Antibody Fv variants against a bacterial GST N-terminal domain-containing protein

This site on a bacterial GST N-terminal domain-containing protein poses a problem of mixed chemistry. Much of it is loop, with backbone groups available for hydrogen bonding, and among them lie aromatic, aliphatic and charged side chains. A binder has to cover the greasy parts while compensating polar groups for the water they lose.

The target sequence is: MSETQEVTVYSRNHCPYCDQVKKYLQTNNIEYVEKNVELNEAFAEELWNMGMQSVPVTVIGENKILGMNVTKFKQVLNL

The starting Fv is: VH: EVQLVQSGAEVKKPGSSVKVSCKASGGTFRSYAFSWVRQAPGQGLEWMGVIFPAIGRTNYAQKFQGRVTITADESTSTAYMELSSLRSEDTAVYYCARTDAISGYTISWGQGTLVTVSS VL: NFMLTQPHSVSESPGKTVTISCTRSSGKFVYYPNQWYQQRPGSAPTTVIYEGNKRPSGVPDRFSGSIDSSSNSASLTISGLKTEDEADYYCQSVDDERSAWVFGGGTKLTVL

Here is the predicted structure of the unmutated complex.
């Protein structure tokens, strides 16, 4: 039995914090799906349904991590 | 150019309610978040809550939970804030703020609406 | 759950440089976007810095923002002070659990 935890990064164009999150996940060998909110209004609506007013937001299971919160990433990802 | 025009000053009695409007022009109304922020005389800024008009979601500051209602009418490009059970401490200038709902950048502020609560 | 602490007032002469600090009591400031607002007497606030160090169109380049992770603070720096800079300045950050705004208490800048 294997368990996979889907990691989704909500992002936008020209977003340094978004780039930092993606680089952090890549460096730690964490696969993720990117949802660029400028490319699809449905992704923006998903962000707003979470009550979030900005990106990046990283969703890992039930955890919603705003910004480049390394402490929370380590905790949630067991790094 | 994006402009926010708020309704006029109001004088209210304790225990009543007030509803302030904020009409937006310019840009696509559903692409923004609208926050309400108040400022009591001689004091700082205090965030009350936000609405995302595209989906109707609201978040309220804990202090105002149960007394504040924020709504939006896309057909008139107008956001509203209603505060109930008014007390003298609610005397303040109430501002609406239009924020890019993606970046969190506050694009513009309304001119403010003075609400005076007195007996 | 956290406070943003600003000095109550600062003053400085025209042409000089002033720095207004804003210290976050818990959670790391550097993790979240930070905004600065200017409010002149009798007027609505306006944004002078967003995302920690960016200026809106029309804001002079003598306004700058920075974040210092070691002191867990943000700073607004205004160089070449002008009398028109006399205003109240508010820092703002985000409550990460609720995506709610938190304002500092404000700083009155006097230009003498």
């Amino acid at each position: 039995m294997s368990e996979t935890q889907e990691v989704t990064v909500y992002s936008r164009n020209h977003c340094p914090y978004c780039d930092q999150v993606k680089k952090y996940l890549q460096t730690n060998n964490i696969e993720y799906v990117e949802k660029n909110v400028e490319l699809n209004e449905a992704f923006a609506e998903e962000l707003w349904n979470m009550g979030m007013q900005s990106v990046p937001v990283t969703v890992i299971g039930e955890n919603k991590i705003l910004g480049m919160n390394v402490t929370k990433f380590k905790q949630v990802l067991n790094l | 150019e994006v402009q926010l025009v708020q309704s006029g000053a109001e004088v209210k009695k304790p225990g009543s309610s007030v509803k302030v409007s904020c009409k937006a022009s310019g840009g696509t109304f559903r692409s923004y978040a609208f926050s309400w922020v108040r400022q009591a005389p001689g004091q700082g800024l205090e965030w009350m809550g936000v609405i995302f008009p595209a989906i109707g979601r609201t978040n309220y500051a804990q202090k105002f939970q149960g007394r504040v209602t924020i709504t939006a009418d896309e057909s008139t490009s107008t956001a509203y804030m209603e505060l109930s059970s008014l007390r003298s401490e609610d005397t303040a200038v109430y501002y609406c703020a239009r924020t890019d709902a993606i970046s969190g950048y506050t694009i513009s502020w309304g001119q403010g609406t003075l609400v005076t609560v007195s007996s | 759950n956290f406070m943003l602490t600003q000095p109550h007032s600062v003053s400085e002469s025209p042409g000089k440089t002033v720095t207004i600090s804003c210290t976050r009591s818990s959670g790391k400031f550097v993790y979240y976007p930070n905004q600065w607002y200017q409010q002149r007497p009798g007027s609505a606030p306006t944004t002078v810095i967003y995302e920690g160090n960016k200026r809106p169109s029309g804001v002079p380049d003598r306004f700058s923002g920075s974040i210092d992770s070691s002191s867990n603070s943000a700073s607004l720096t205004i160089s070449g002070l002008k009398t028109e800079d006399e205003a109240d300045y508010y820092c703002q950050s985000v409550d990460d659990e609720r995506s709610a705004w938190v304002f500092g208490g404000g700083t009155k800048l006097t230009v003498l």

Every structure and outcome here comes from computation, and none has been measured. Antibody residues are marked heavy or light and numbered sequentially along each chain, and residues without a chain name belong to the target. Each step is made on the running best and compared with it.

Step 1 is heavy Phe52Met, and with it the binder is predicted to hold the target far more loosely. In the starting design this CDR-H2 phenylalanine lies against Trp48 and the adjoining loop residues Gly51, Met52 and Gln53. The methionine variant cannot be placed reliably, so its contacts are unknown, but a flexible chain plausibly makes a poor substitute for a broad, rigid ring. The swap is dropped.

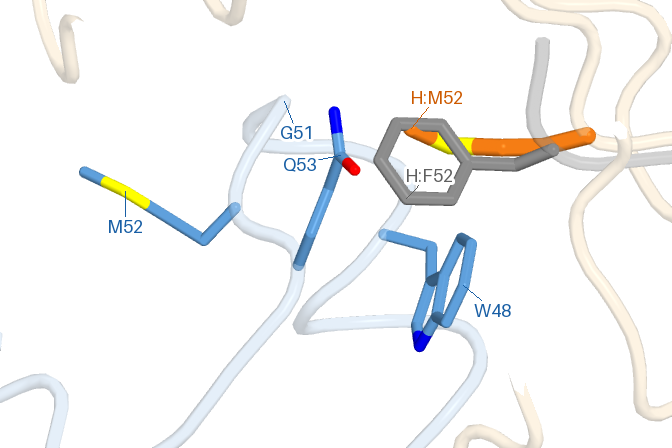
Heavy Phe52Met is shown with the old side chain gray, the new one orange, and target Trp48, Gly51, Met52 and Gln53 blue. Throughout, dashed lines are the polar contacts of just the one model drawn; the text goes by what most predictions agree on, which may be fewer bonds.

Step 2 is light Val94Ala, whose computed binding strength is lower than for the running best. The valine, in CDR-L3, touches Leu66 on a target strand. No dependable arrangement emerges for the variant, though the shorter alanine would presumably leave that leucine less well covered. Valine stays.

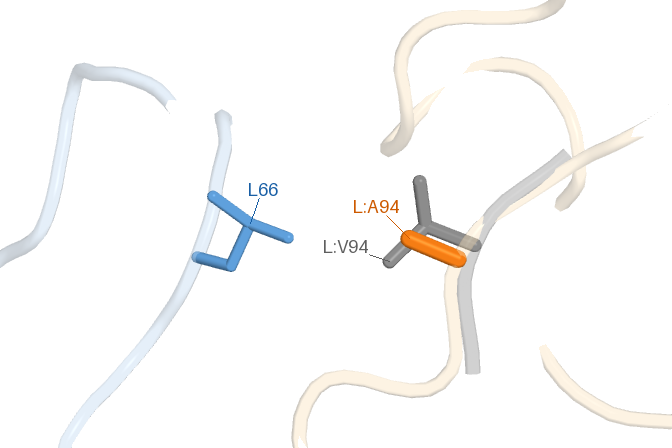
Light Val94Ala is shown beside target Leu66.

Step 3 is light Ser99Asn, and the modelled outcome is better engagement of the target. This CDR-L3 serine rests on Met52 and hydrogen-bonds through its backbone to Gln53. Asparagine instead sits against Gly51 and bonds to the backbone of Met50, suggesting that the longer amide fits this turn better. The gain comes even though light Tyr31 loses its backbone bond with Met68 and its contact with Val70, and light Pro33 leaves Tyr17. The variant becomes the running best.

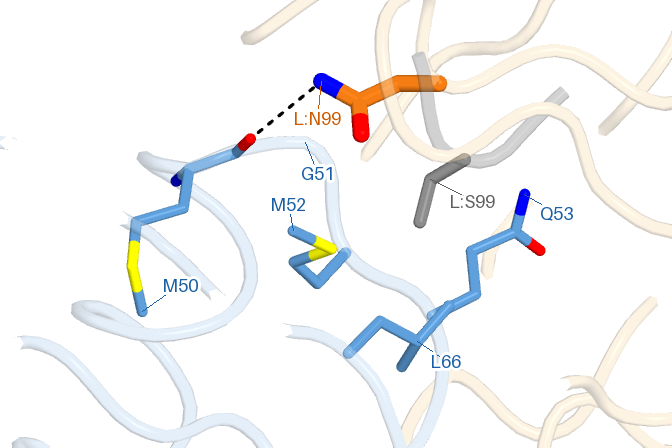
Light Ser99Asn is shown with target Met50, Gly51, Met52, Gln53 and Leu66.

Should the binder carry heavy Phe52Ala, as in step 4, its affinity is expected to fall steeply. The variant has no trustworthy placement on the target. A methyl group cannot span the surface from Trp48 to Gln53 as the ring does, which probably leaves a hollow in the interface. Phenylalanine stays.

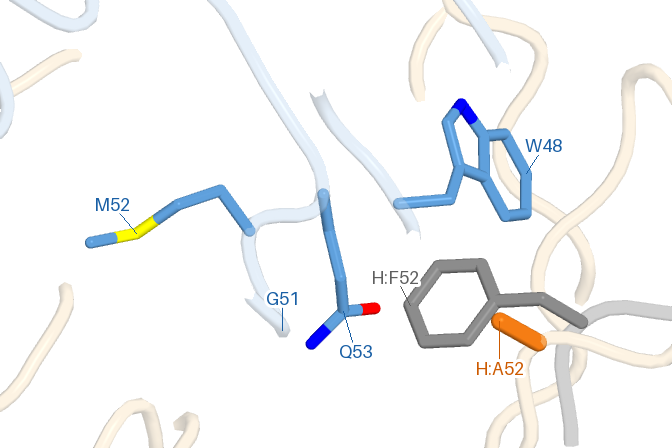
Heavy Phe52Ala is shown with target Trp48, Gly51, Met52 and Gln53.

Swapping in light Gly52Asp at step 5 gives a stronger predicted binder. The CDR-L2 glycine has no lasting contact, whereas aspartate lies against Tyr17 and hydrogen-bonds to it. A carboxylate is a good acceptor for a tyrosine hydroxyl, which may explain the gain. Elsewhere, heavy Ser103 meets Arg12 and light Tyr31 recovers its Met68 bond and Val70 contact, while light Asn99 loses its bond to Met50. The swap is carried forward.

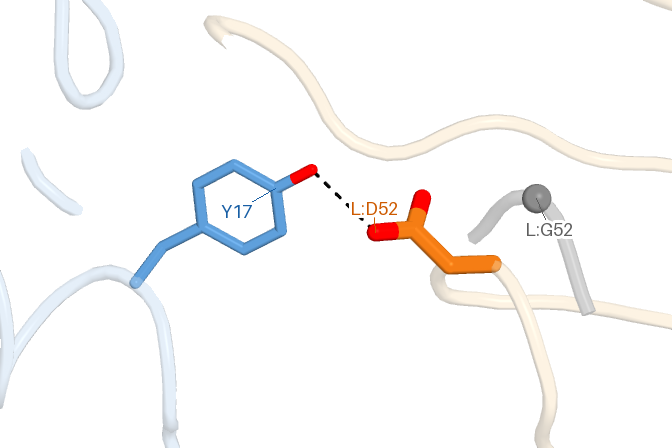
Light Gly52Asp is shown beside target Tyr17.

Once light Asn99Asp is made in step 6, the modelled interaction is undermined. Aspartate keeps the backbone hydrogen bond to Gln53 that asparagine now makes, but gives up the contact with Gly51. The side chains are alike in shape, so the likely cost is a negative charge, with no hydrogen to donate, near the target's backbone carbonyls. Asparagine is retained.

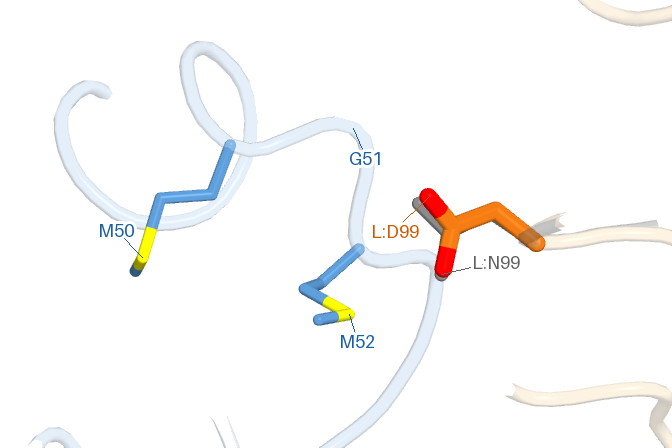
Light Asn99Asp is shown with target Met50, Gly51 and Met52.

With light Trp101Asn in step 7, the binder is predicted to bind about as before. The CDR-L3 tryptophan hydrogen-bonds to Gln53, which asparagine only grazes. Light Asn99 also loses its backbone bond to Gln53, while heavy Arg57 gains contact with Gly51. The lost bonds seem either to matter little or to be offset. The running best keeps tryptophan.

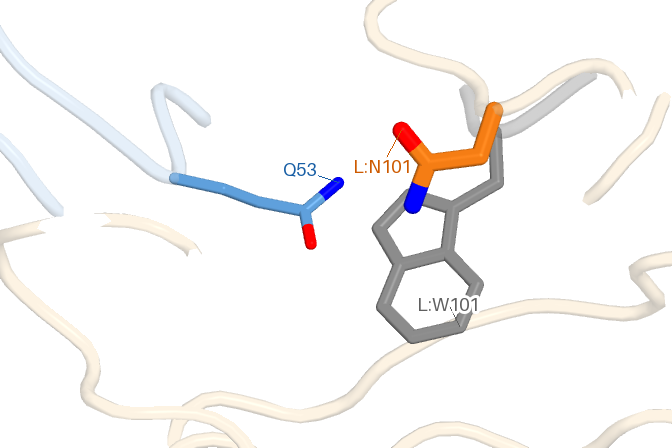
Light Trp101Asn is shown beside target Gln53.

Step 8 pairs heavy Arg30His with heavy Ser35Gln, and computed binding is weaker than for the running best. Both lie in CDR-H1. The arginine forms salt bridges with Glu41 and Glu45 on a target helix, whereas histidine merely brushes Glu41 and Trp48. The glutamine hydrogen-bonds to Gln53, which serine hardly reaches, and light Asp96 gains a bond to Asn69. Lost charge pairing is a reasonable suspect, but neither swap is tested alone. Both are dropped.

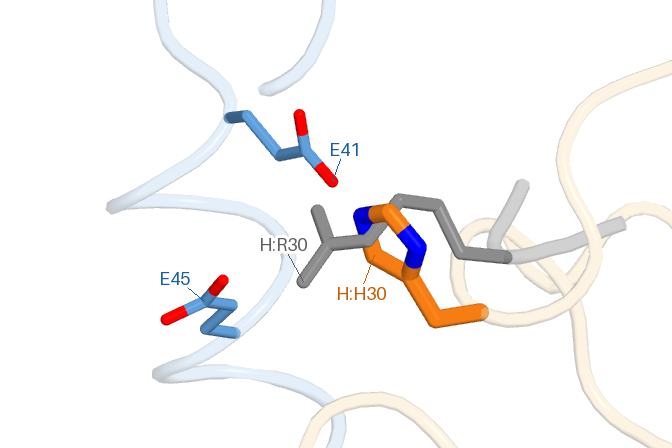
Heavy Arg30His is shown with target Glu41 and Glu45.

Step 9 is light Glu51Tyr, and the predicted outcome is a large loss of engagement. The CDR-L2 glutamate forms a salt bridge with Arg12, while tyrosine leans on Cys15 and Pro16. Heavy Ser103 also leaves Arg12, and heavy Ala101 loses its backbone bond to Trp48. Added contacts from heavy Arg57 do not compensate, nor does separating light Lys54 from the like-charged Arg12. This suggests that Arg12 needs an acidic partner, and glutamate stays.

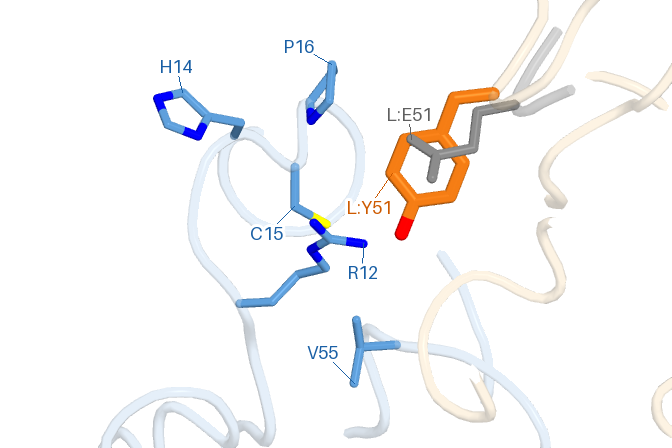
Light Glu51Tyr is shown with target Arg12, His14, Cys15, Pro16 and Val55.

If the binder carries heavy Phe52Gln, as in step 10, its computed affinity falls. Glutamine still meets Trp48 but lacks the ring's contact with Gln53. Heavy Ile55 parts from Glu45, light Asn99 from Gly51, and light Trp101 loses its bond to Gln53. The flat amide may partly imitate a ring, which would fit a milder penalty than for methionine or alanine, although those are tested on earlier backgrounds. The swap is set aside.

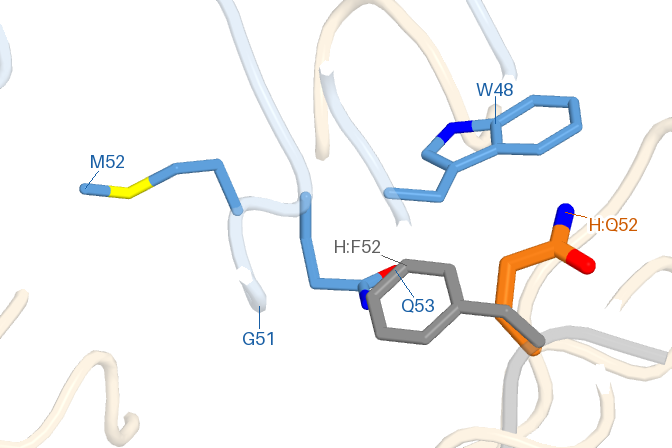
Heavy Phe52Gln is shown with target Trp48, Gly51, Met52 and Gln53.

Swapping in light Tyr32Ala at step 11 leaves a much weaker predicted binder. This CDR-L1 tyrosine covers Leu66, hydrogen-bonds to Asn69 and bonds through its backbone to Tyr17. Alanine scarcely reaches Leu66. Despite some new contacts nearby, the backbone bonds from light Val30 to Tyr17 and light Tyr31 to Met68 disappear too, so the large side chain may help seat the whole loop. Tyrosine is kept.

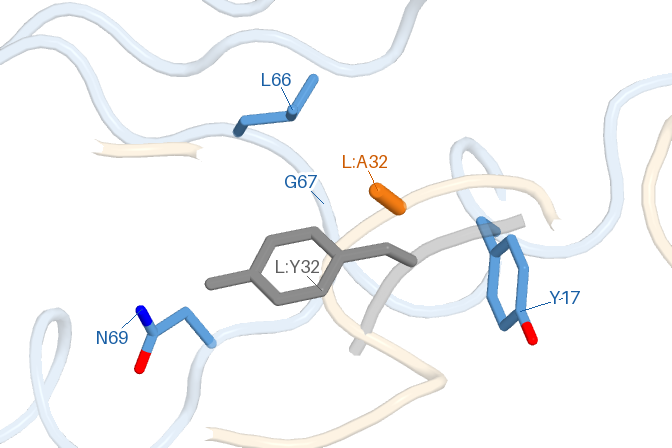
Light Tyr32Ala is shown with target Tyr17, Leu66, Gly67 and Asn69.

Once heavy Ser31Lys is made in step 12, the modelled interaction is strengthened. Neither side chain at this CDR-H1 position makes persistent contact with the target, so direct contacts do not explain the result. Across the interface, light Asp96 gains a hydrogen bond to Asn69 and light Lys54 no longer sits close to Arg12, but any link to the swap is uncertain. The lysine joins the running best.

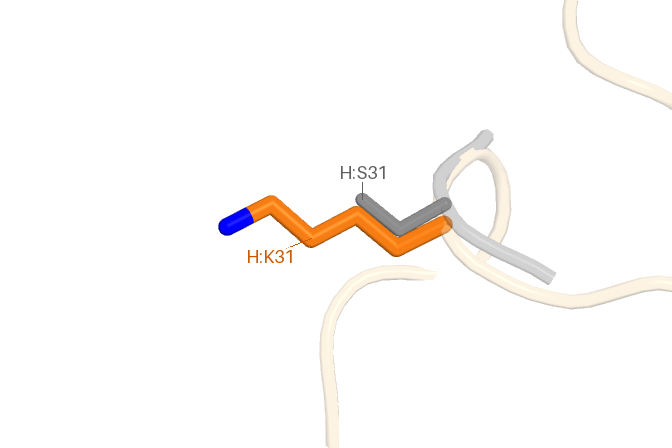
Heavy Ser31Lys is shown with no target residue near enough to draw.

With light Tyr31Leu in step 13, the binder is expected to bind far more loosely. The CDR-L1 tyrosine lies along Met68, Asn69, Val70 and Thr71, pairing backbones with Met68 and hydrogen-bonding to both the side chain and backbone of Thr71. Leucine retains only contact with Asn69, and heavy Val50 comes away from Gln53. Leucine probably lacks both the reach and the polar tip that this stretch favors. The swap is dropped.

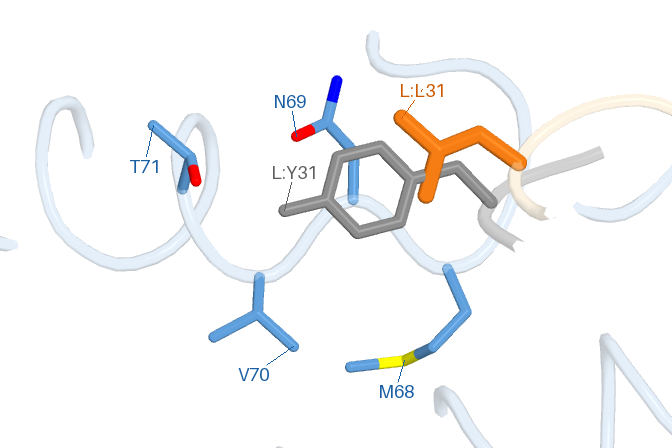
Light Tyr31Leu is shown with target Met68, Asn69, Val70 and Thr71.

Step 14 is light Tyr32Trp, whose predicted binding strength is about level with the running best. Tryptophan preserves the Leu66 contact and the backbone bond to Tyr17. It trades tyrosine's Gly67 contact and Asn69 hydrogen bond for packing against Asn69 and a bond to the Leu66 backbone. Another large aromatic with a donor group apparently serves as well, but tyrosine remains.

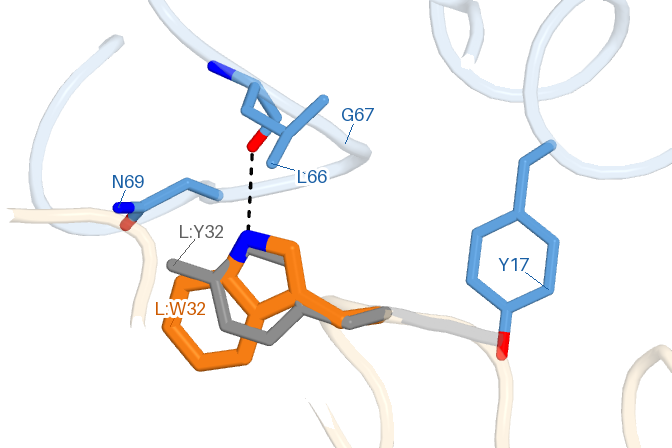
Light Tyr32Trp is shown with target Tyr17, Leu66, Gly67 and Asn69.

Step 15 is heavy Gly104Lys, and the computed outcome is a severe loss of engagement. The CDR-H3 glycine pairs its backbone with that of Gln53, whereas lysine only skims Arg12. The backbone bonds from heavy Ala101 to Trp48 and heavy Ile102 to Val55 go as well, along with the contact of heavy Ile55 with Glu45. The loop may depend on glycine's small size or its freedom of backbone angles. Glycine stays.

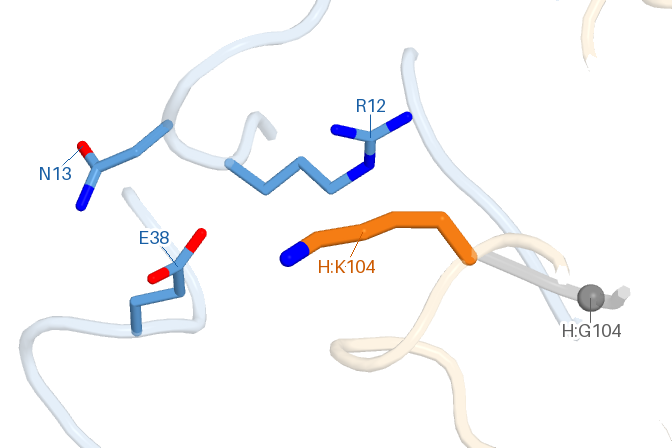
Heavy Gly104Lys is shown with target Arg12, Asn13 and Glu38, the old binder laid onto the new pose.

Should the binder carry both heavy Ile55Val and heavy Ala101Gly, as in step 16, its affinity is predicted to rise. In CDR-H2, valine touches Glu45, Trp48 and Asn49 just as isoleucine does. In CDR-H3, glycine keeps the backbone bond to Trp48 without alanine's packing there. Heavy Arg57 and heavy Asn59 engage Gly51 and heavy Ile102 reaches Glu38, while heavy Gly104 loses its bond with Gln53. Smaller side chains may let the loops settle differently, but neither swap can be credited separately. Both are carried forward.

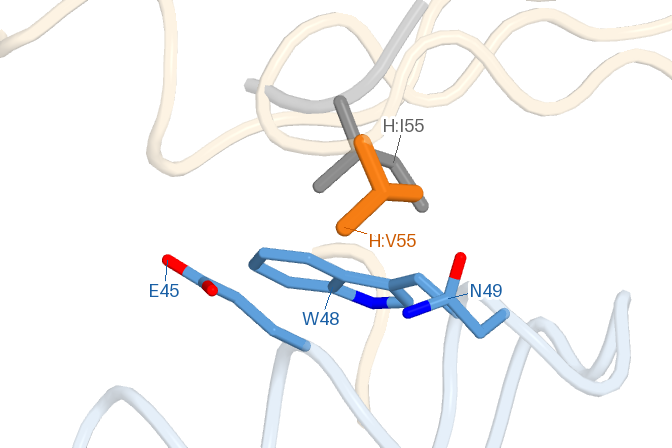
Heavy Ile55Val is shown with target Glu45, Trp48 and Asn49.

Swapping in heavy Ile102Val at step 17 leaves a binder modelled as about equally good. Valine still lies against Arg12 and Val37 and pairs backbones with Gln53 and Val55. It gives up the Glu38 contact and a backbone bond to Arg12, so a shorter branched side chain seems sufficient here in CDR-H3. Isoleucine is retained.

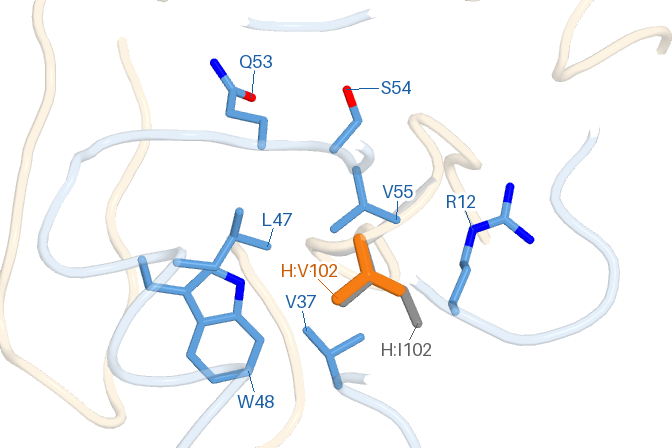
Heavy Ile102Val is shown with target residues including Arg12, Val37, Gln53 and Val55.

Once light Tyr32Lys is made in step 18, the predicted interaction is weakened. Lysine makes only glancing contact with tyrosine's partners Tyr17, Leu66 and Asn69. Light Tyr31 also loses its Val70 contact and Thr71 bonds, though light Asn99 regains its bond to Met50. The long chain may supply some bulk that alanine lacks without matching an aromatic face. The swap is dropped.

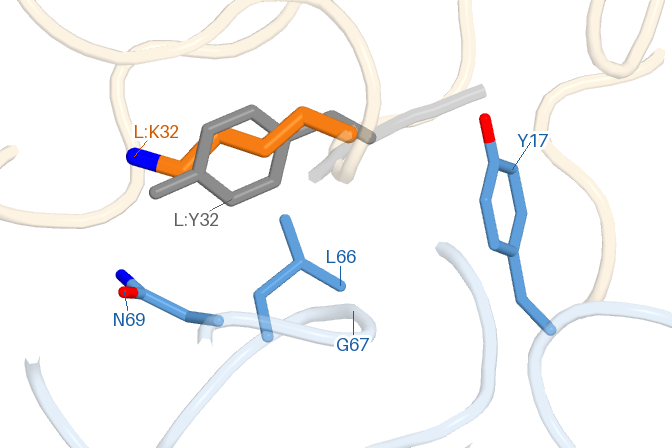
Light Tyr32Lys is shown with target Tyr17, Leu66, Gly67 and Asn69.

The best design overall comes from step 16 and is predicted to bind far better than the start. It carries heavy Ser31Lys, heavy Ile55Val, heavy Ala101Gly, light Gly52Asp and light Ser99Asn, and its interface is modelled with confidence.

Its sequence is: VH: EVQLVQSGAEVKKPGSSVKVSCKASGGTFRKYAFSWVRQAPGQGLEWMGVIFPAVGRTNYAQKFQGRVTITADESTSTAYMELSSLRSEDTAVYYCARTDGISGYTISWGQGTLVTVSS VL: NFMLTQPHSVSESPGKTVTISCTRSSGKFVYYPNQWYQQRPGSAPTTVIYEDNKRPSGVPDRFSGSIDSSSNSASLTISGLKTEDEADYYCQSVDDERNAWVFGGGTKLTVL

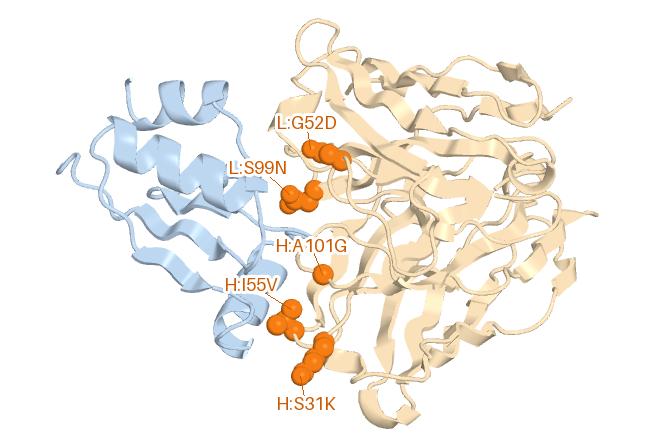
The final complex is shown with the target pale blue, the binder pale orange and side chains that differ from the start as orange spheres.

Against this target, the predictions favor an interface built on aromatics: phenylalanine at heavy 52 against Trp48 and Gln53, tyrosine at light 31 along Met68 to Thr71, and tyrosine or tryptophan at light 32 over Leu66, supported by valine at light 94. Around these they favor glutamate at light 51 for Arg12, aspartate at light 52 for Tyr17 and neutral asparagine at light 99 beside Gly51. CDR-H3 does well with glycine at heavy 104 and either isoleucine or valine at heavy 102, and light 101 tolerates asparagine.

The evidence is less direct for arginine at heavy 30 facing the acidic helix, for lysine at heavy 31, and for heavy Val55 and heavy Gly101, which are favored only as a pair. The predictions argue against replacing the key rings with nonaromatic side chains, taking away the salt bridge to Arg12, putting an acid at light 99 or crowding heavy 104 with a long side chain.